Designing a minibinder against a bacterial non-canonical purine NTP pyrophosphatase

The target is a bacterial non-canonical purine NTP pyrophosphatase, an enzyme that clears abnormal purine nucleotides from the cell. The site combines helical surface with neighboring loops. All structures and outcomes here are computed, and none comes from a binding measurement.

Target sequence: MIKEIFFTTSNKNKLHELKKILPIEIKSVELSLEEIQETDVQKVAEDKAKKAFELTGKTVMVEDTGIYLDCLKGFPGALGRWMEKTCGYAVLCDIVKFNKNNSVVTKTCFSFFEKDLCQSFLGETPGIISETPKGNLGFGWDSIFIPEGSEKTQAEMLPEEKNSVSCRYKAILKLKEFLLKA

Starting binder, 70 residues: GDDDDSDRDRREERIFMALFRLFAALARAGNKRAVRELYDILEELVEPVDNPRMRRIVRQFADYVEEFLR

Predicted structure:
Amino acid sequence: MIKEIFFTTSNKNKLHELKKILPIEIKSVELSLEEIQETDVQKVAEDKAKKAFELTGKTVMVEDTGIYLDCLKGFPGALGRWMEKTCGYAVLCDIVKFNKNNSVVTKTCFSFFEKDLCQSFLGETPGIISETPKGNLGFGWDSIFIPEGSEKTQAEMLPEEKNSVSCRYKAILKLKEFLLKA
Amino acid sequence: GDDDDSDRDRREERIFMALFRLFAALARAGNKRAVRELYDILEELVEPVDNPRMRRIVRQFADYVEEFLR
Repeated sequence: MIKEIFFTTSNKNKLHELKKILPIEIKSVELSLEEIQETDVQKVAEDKAKKAFELTGKTVMVEDTGIYLDCLKGFPGALGRWMEKTCGYAVLCDIVKFNKNNSVVTKTCFSFFEKDLCQSFLGETPGIISETPKGNLGFGWDSIFIPEGSEKTQAEMLPEEKNSVSCRYKAILKLKEFLLKA
Repeated sequence: GDDDDSDRDRREERIFMALFRLFAALARAGNKRAVRELYDILEELVEPVDNPRMRRIVRQFADYVEEFLR
């Protein structure tokens, strides 16, 4: 029975949200983890989870996210954070227009490693890349990602609306379901 | 409109500048697999580039990436 989980994030709002959703005690731990450079968010998250467990001996939840462009055969995937740090996400609008294919999938994976087993919880949201960045809410790719079933970018959505579609929220719900069964 | 040639050229420049910056970060980290995927994308994108100066720069960069991958 898992009674508590440590998270590597220090973002108070994210921690508060997780505490309201998940049925266990949530604590934070500050770790500096190197990430393998893979397009597959689950591989990155699982490697991070193993490293976090090896460093701490604790059940540490890690997360990784990616944006998968169809016109680039899934690239950048999890390497999207490298792209964000070097050039930002707005250029994706240019790329999909250049290739005349704006189809995209966003993914978030939460993982933890315990007793030589890795547990992973993957959320996926298909959608399109907007023509231009729109909206000023949220973070990351939110201003250029229009989830399937919506006419708005995630940066044009209030938190409750974004939660109904976001890949991160879908991953959290899978984690919640797992924890309720444990 | 039809006067979008300069807009297309600027878009191409933004795209390739972004990919060059990403390559530099990935290469410094030593990840040849991710650089290989970026190289394949560069090869697909060079063909439609109409700007002669930009086409030359992109080809030179692709050659450099190929040498890095050896």

The binder's first two helices face the target, including its hydrophobic Phe75, Trp82 and Phe98 and its charged Lys73 and Asp94. Substitutions always refer to the binder. Each variant is built on and compared with the running best, initially the starting design.

What does p.Arg11Met + p.Glu12Asp do? Arg11 forms a salt bridge with target Asp94 and lies against the like-charged Lys97, while Glu12 rests on target Phe98. The variant scores far below the start, with no reliable docking. Methionine cannot form the salt bridge, and aspartate has less reach, so either may contribute.

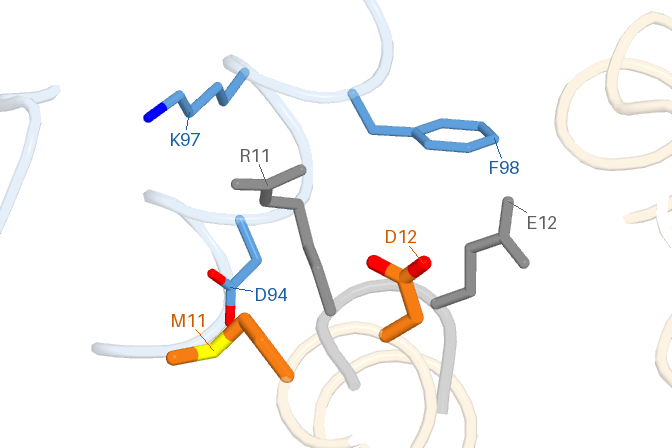
Substitutions p.Arg11Met + p.Glu12Asp on the earlier pose near target Asp94, Lys97 and Phe98, with old side chains gray, new ones orange and target residues blue. Dashes in these pictures mark polar contacts in a single prediction; only those that persist from model to model count as bonds in the text.

How does p.Ala18Ser + p.Phe23Ile fare? Ala18 sits against target Cys87 and Val91; Phe23 has no lasting target contact. The pair is computed to be strongly favorable and becomes the running best. Ser18 keeps the same neighbors, Ile23 stays off the target, and binder Leu38 gains target Phe75. The helices may settle differently, but neither substitution can be credited alone.

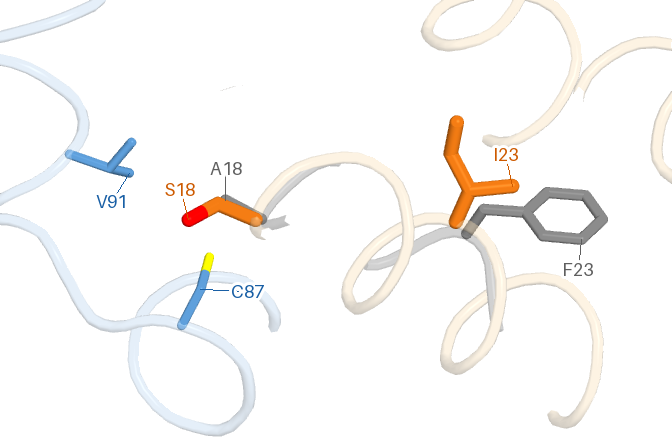
Substitutions p.Ala18Ser + p.Phe23Ile, with target Cys87 and Val91.

What comes of p.Asp2Ser + p.Ala34Asn? Asp2 is off the interface, and Ala34 grazes target Leu79. This variant scores far below the running best. Asn34 hydrogen-bonds to the backbone of target Gln37 and meets Phe75 and Leu79, while binder Leu26 loses target Trp82. That loss may matter, though the contacts do not clearly explain the drop.

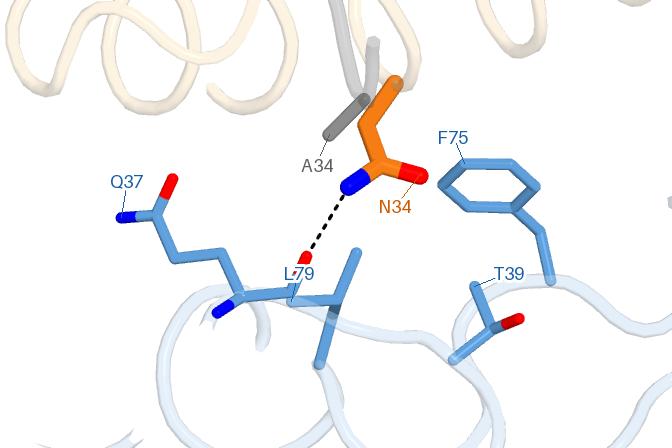
Substitution p.Ala34Asn, with target Gln37, Phe75 and Leu79.

What happens with p.Arg21Tyr + p.Leu26Ser? Arg21 brushes target Thr86 and Cys87, and Leu26 leans on target Trp82. The change is computed to be strongly unfavorable, and no dependable complex emerges. Serine probably gives up hydrophobic packing, and the rigid tyrosine ring may fit poorly.

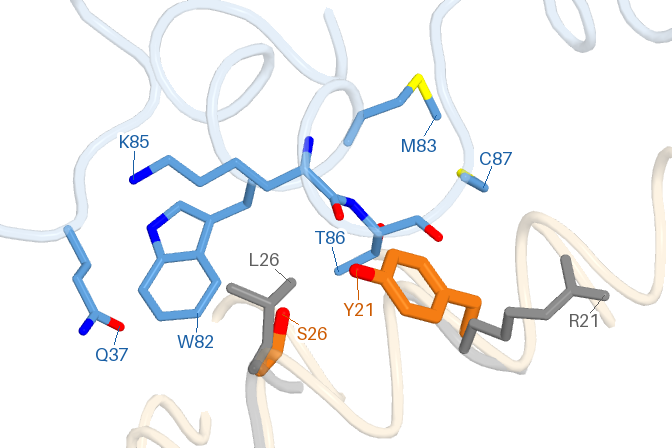
Substitutions p.Arg21Tyr + p.Leu26Ser on the earlier pose, with target Trp82, Thr86 and Cys87.

Where does p.Ile41Leu + p.Glu44Asp land? Ile41 contacts target Leu72 and Phe75, and Glu44 pairs with target Lys73. It scores far below the running best. Yet Leu41 keeps its partners and adds Lys73, and Asp44 retains the salt bridge. The contacts offer no explanation; exact shape or aspartate's weaker helix preference may matter.

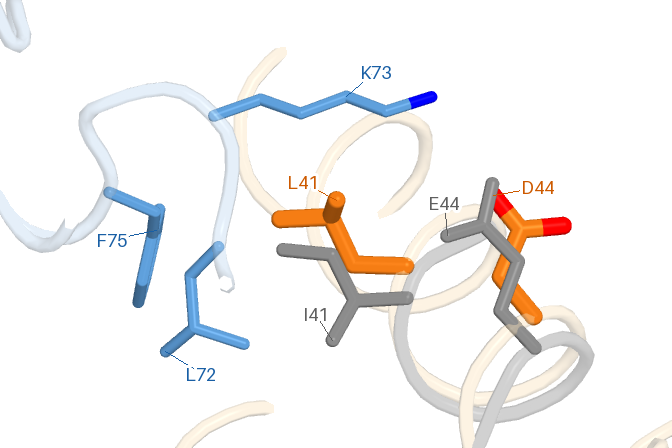
Substitutions p.Ile41Leu + p.Glu44Asp, with target Leu72, Lys73 and Phe75.

What follows from p.Arg21Tyr + p.Leu38Trp + p.Glu44Leu + p.Leu45Ile? Arg21 skims target Thr86 and Cys87, while Leu38, Glu44 and Leu45 engage target Phe75, Lys73 and Phe98, respectively. The set is computed to be strongly unfavorable, leaving the binder's placement uncertain. Crowding by tryptophan and removal of the salt bridge are plausible causes.

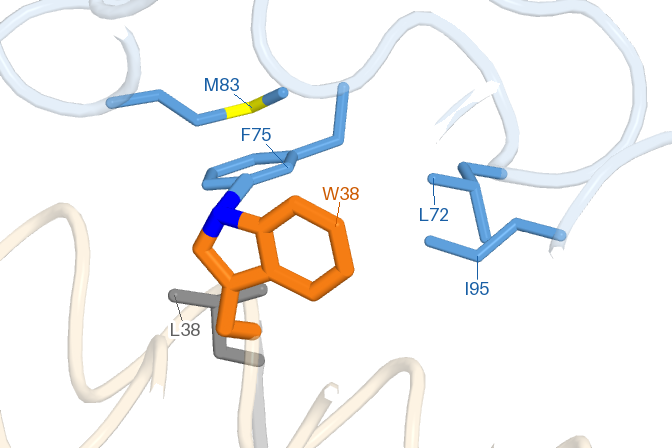
Substitution p.Leu38Trp, with target Leu72, Phe75, Met83 and Ile95.

How about p.Leu22Glu + p.Leu42Met? Leu22 nestles among target Phe75, Trp82 and Met83; Leu42 makes no regular target contact. The variant scores far below the running best and has no convincing bound arrangement. Burying a carboxylate among hydrophobic side chains is the likeliest cost.

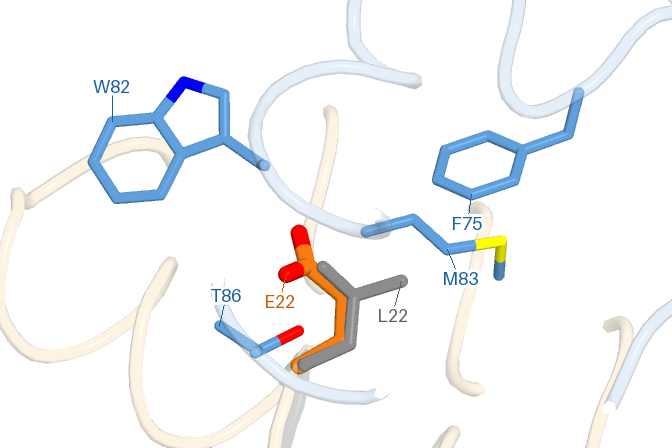
Substitution p.Leu22Glu on the earlier pose, with target Phe75, Trp82 and Met83.

What is the effect of p.Arg11Trp + p.Leu22Ala + p.Ala25Gln + p.Asn31Phe? Arg11 lies against target Asp94 and Lys97, Leu22 fills the hydrophobic patch, Ala25 touches target Trp82, and Asn31 hydrogen-bonds to target Gln37. The combination is computed to be strongly unfavorable. Trp11 hydrogen-bonds to target Asp94, and Gln25 and Phe31 contact target Trp82, but Ala22 only grazes target Thr86. Binder Leu45 and Pro48 also leave target Phe98. The new contacts apparently cannot offset the lost packing.

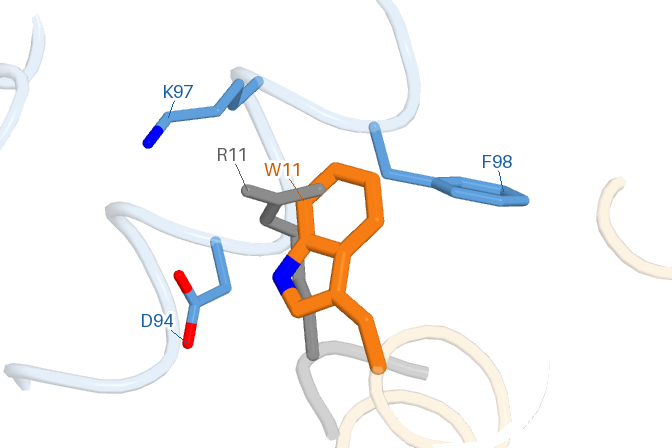
Substitution p.Arg11Trp, with target Asp94, Lys97 and Phe98.

How does p.Ala29Gly + p.Ala34Asn + p.Leu45Met + p.Met54Ile compare? Ala29 rests on target Trp82, Ala34 grazes target Leu79, Leu45 meets target Phe98, and Met54 is off the interface. The variant scores above the running best and replaces it. Gly29 just reaches target Gln37, Asn34 bonds to that residue's backbone and touches Phe75, and Met45 spans target Phe98 and Asn99. Binder Phe16 gains target Phe98, while Leu22 loses target Phe75. Since Asn34 also appeared in a losing variant, its partners probably matter.

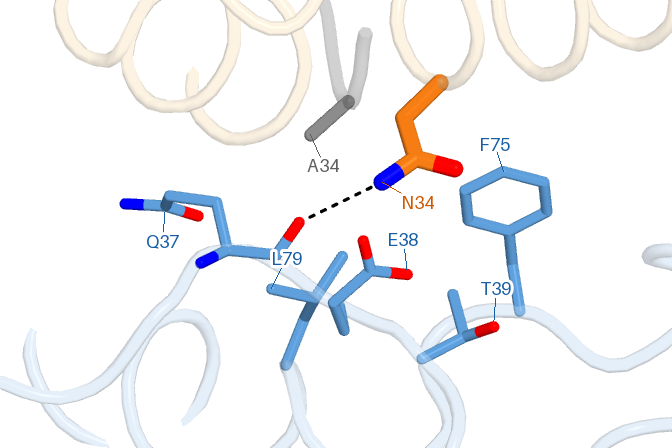
Substitution p.Ala34Asn, with target Gln37, Phe75 and Leu79.

What does p.Arg14Lys + p.Ser18Asp + p.Arg21Gly + p.Glu37Arg bring? Arg14 pairs with target Asp94, Ser18 contacts target Cys87 and Val91, Arg21 brushes target Thr86 and Cys87, and Glu37 lies on target Phe75. It scores about level with the running best, which stays. Lys14 and Gly21 lose contact, while Asp18 and Arg37 keep their predecessors' neighbors. The salt bridge seems dispensable here, unless new packing of binder Leu19 on target Ile95 compensates.

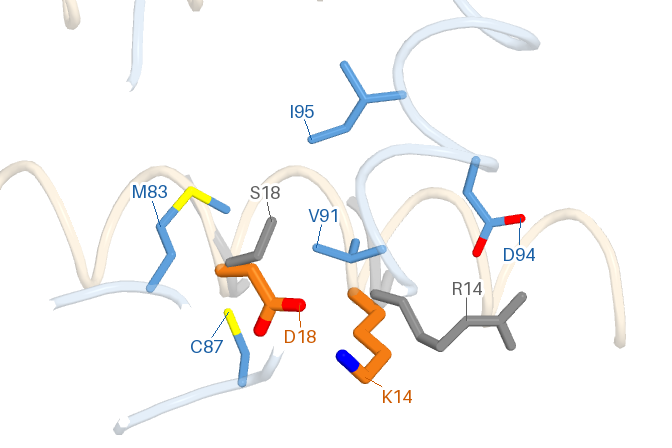
Substitutions p.Ser18Asp + p.Arg14Lys, with target Cys87, Val91 and Asp94.

What results from p.Arg11Gly + p.Phe16Leu + p.Arg21Phe + p.Glu44Gln? Arg11 touches target Asp94 and Phe16 touches target Phe98; Arg21 skims target Thr86 and Cys87, and Glu44 skims target Lys73. The set is computed to be strongly unfavorable, without a trustworthy pose. Glycine may loosen the first helix, and leucine removes an aromatic partner for target Phe98.

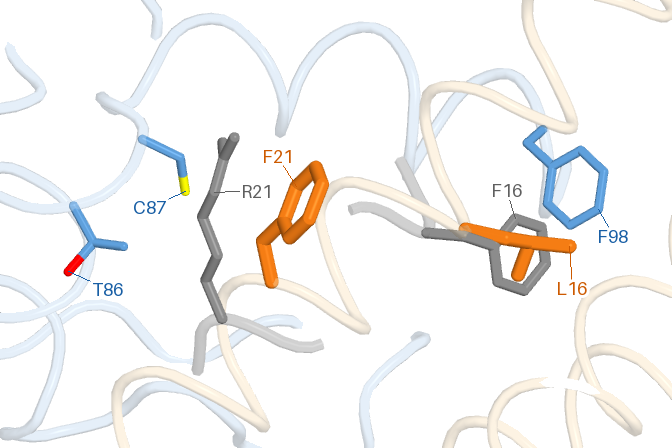
Substitutions p.Phe16Leu + p.Arg21Phe, with target Thr86, Cys87 and Phe98.

How does p.Glu12Asp + p.Arg21Lys turn out? Glu12 rests on target Phe98, and Arg21 lightly touches target Thr86 and Cys87. The pair is computed to be roughly neutral and is not kept. Asp12 still reaches target Phe98, and Lys21 lies against target Thr86. This points toward Met11 as the first variant's problem, although the background has changed.

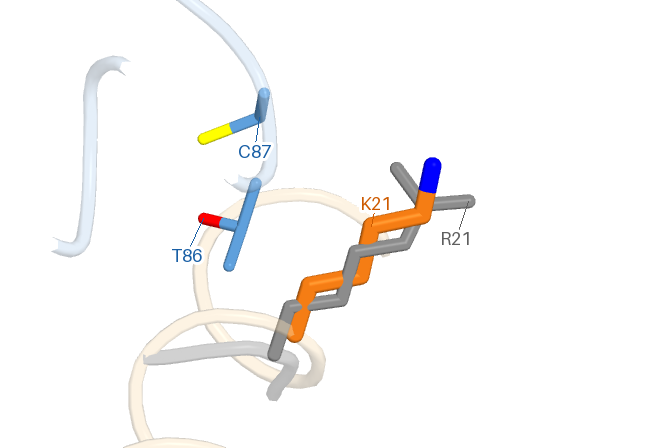
Substitution p.Arg21Lys, with target Thr86 and Cys87.

And p.Gly1Ser + p.Arg21Lys? Gly1 is clear of the target, and Arg21 has the same light contacts. The variant scores about even with the running best, which remains. Ser1 stays clear and Lys21 grazes target Thr86, suggesting that either flexible, basic side chain suits position 21.

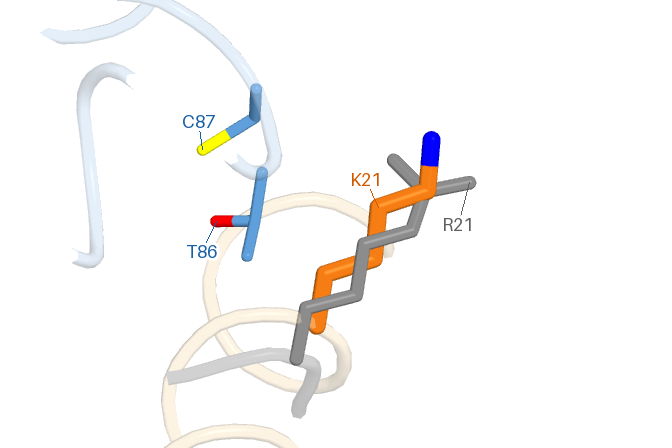
Substitution p.Arg21Lys, with target Thr86 and Cys87.

What happens under p.Arg11Lys + p.Arg14Ala + p.Leu22Ile + p.Leu38Thr? Both arginines engage target Asp94, Leu22 now only brushes target Pro76, Leu79 and Trp82, and Leu38 contacts target Phe75. The result scores far below the running best. Lys11 and Ala14 lose the target. Ile22 meets target Phe75, Met83 and Cys87, but Thr38 scarcely reaches Phe75, and binder Asn34, Glu37 and Ile41 leave it. Uncovering that ring and abandoning target Asp94 may both hurt.

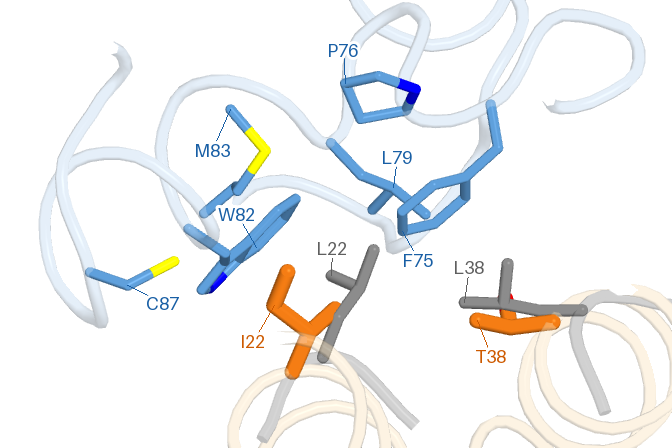
Substitutions p.Leu22Ile + p.Leu38Thr, with target Phe75, Trp82, Met83 and Cys87.

How does p.Leu22His + p.Leu38Val + p.Ile41Thr + p.Glu44Asp perform? Leu22 borders the hydrophobic patch, Leu38 and Ile41 cover target Phe75, Ile41 also meets target Leu72 and Lys73, and Glu44 skims that lysine. It is computed to be strongly unfavorable, and docking is unresolved. Smaller or more polar side chains probably cover this surface poorly.

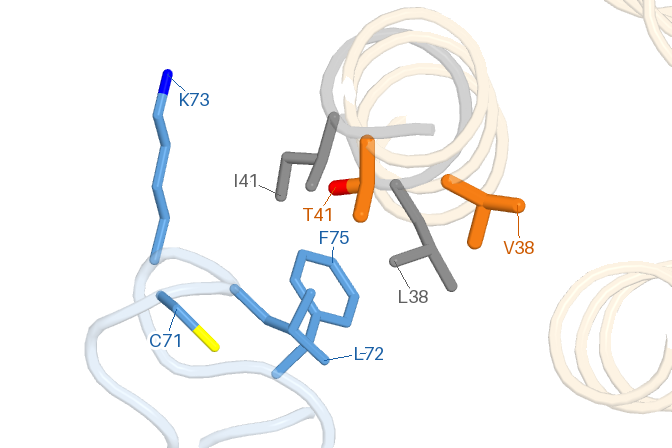
Substitutions p.Ile41Thr + p.Leu38Val on the earlier pose, with target Leu72, Lys73 and Phe75.

What about p.Ser18Glu + p.Leu26Phe? Ser18 adjoins target Cys87 and Val91, and Leu26 contacts target Gln37 and Leu79. The pair scores far below the running best. Glu18 keeps its neighbors, and Phe26 reaches target Phe75, Leu79 and Trp82. Aspartate was tolerated at 18, so added bulk at either position is a likelier cause than charge alone.

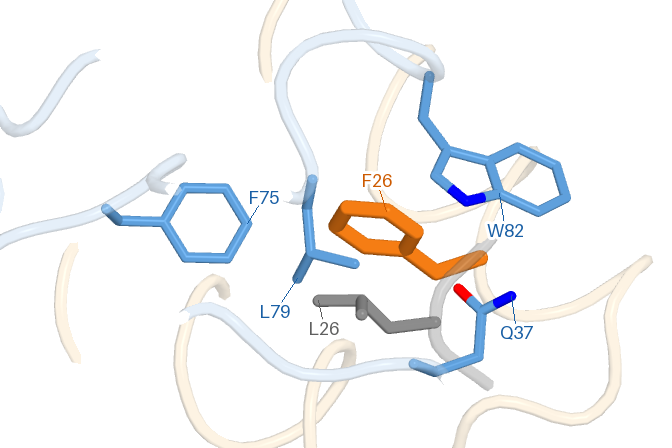
Substitution p.Leu26Phe, with target Gln37, Phe75, Leu79 and Trp82.

What does p.Pro48Glu + p.Ala62Leu change? Neither old residue holds a steady target contact in the running best. The pair is computed to be favorable and is carried forward. Glu48 lies against target Phe98, while Leu62 stays off the interface. Replacing proline may steady the second helix's end, and leucine may improve the binder's own packing.

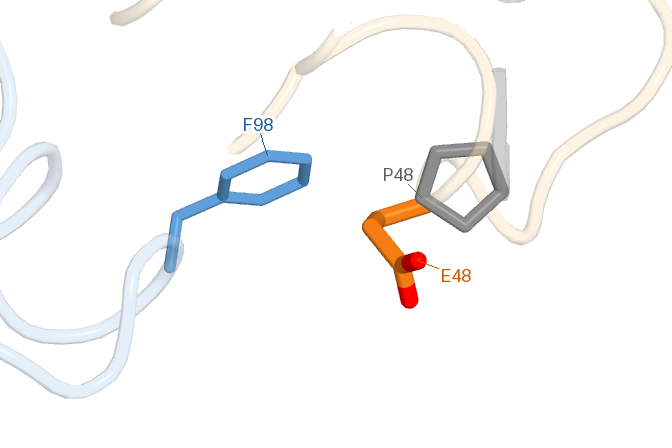
Substitution p.Pro48Glu, with target Phe98.

Where does p.Ile15Leu + p.Ala25Glu + p.Leu38Ala + p.Ile41Val stand? Ile15 contacts target Asp94, Ile95 and Phe98; Ala25 touches target Trp82 and hydrogen-bonds through its backbone to target Gln37; Leu38 and Ile41 cover target Phe75. The variant scores far below the running best, with no credible placement. Thinner packing on target Phe75 and a charge beside Trp82 may each contribute.

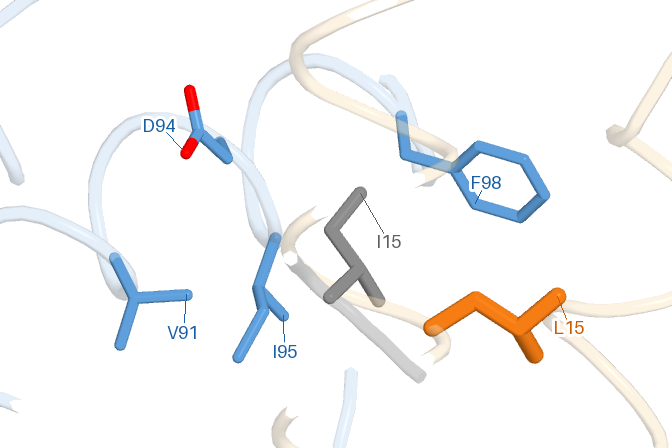
Substitution p.Ile15Leu on the earlier pose, with target Asp94, Ile95 and Phe98.

The best design overall carries p.Ala18Ser + p.Phe23Ile + p.Ala29Gly + p.Ala34Asn + p.Leu45Met + p.Pro48Glu + p.Met54Ile + p.Ala62Leu. It scores far above the start, with a confidently predicted interface.

Final sequence: GDDDDSDRDRREERIFMSLFRLIAALARGGNKRNVRELYDILEEMVEEVDNPRIRRIVRQFLDYVEEFLR

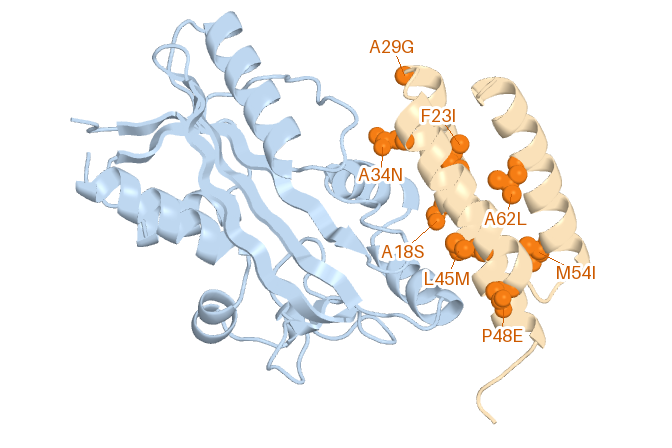
The final complex, with the target pale blue, the binder pale orange and side chains that differ from the start as orange spheres.

Because substitutions came in groups, preferences at single positions remain inferences. The predictions favor aliphatic binder side chains on the target's hydrophobic surface: Leu22 and Leu26 around Leu79 and Trp82, Leu38 and Ile41 on Phe75, and Ile15 on Ile95 and Phe98. Binder Phe16, Met45 and Glu48 add further cover for target Phe98.

At the edges, they favor binder Arg11 near target Asp94, compact residues at 18 and 25, and the amides of Asn31 and Asn34 bonding to the backbone of target Gln37. Binder positions 12, 14 and 37 tolerate some change, and 21 accepts lysine or glycine. The predictions argue against aromatic rings at binder position 21, against replacing Leu22 or Glu44, and against shrinking, enlarging or adding polarity to the side chains at 26, 38 and 41.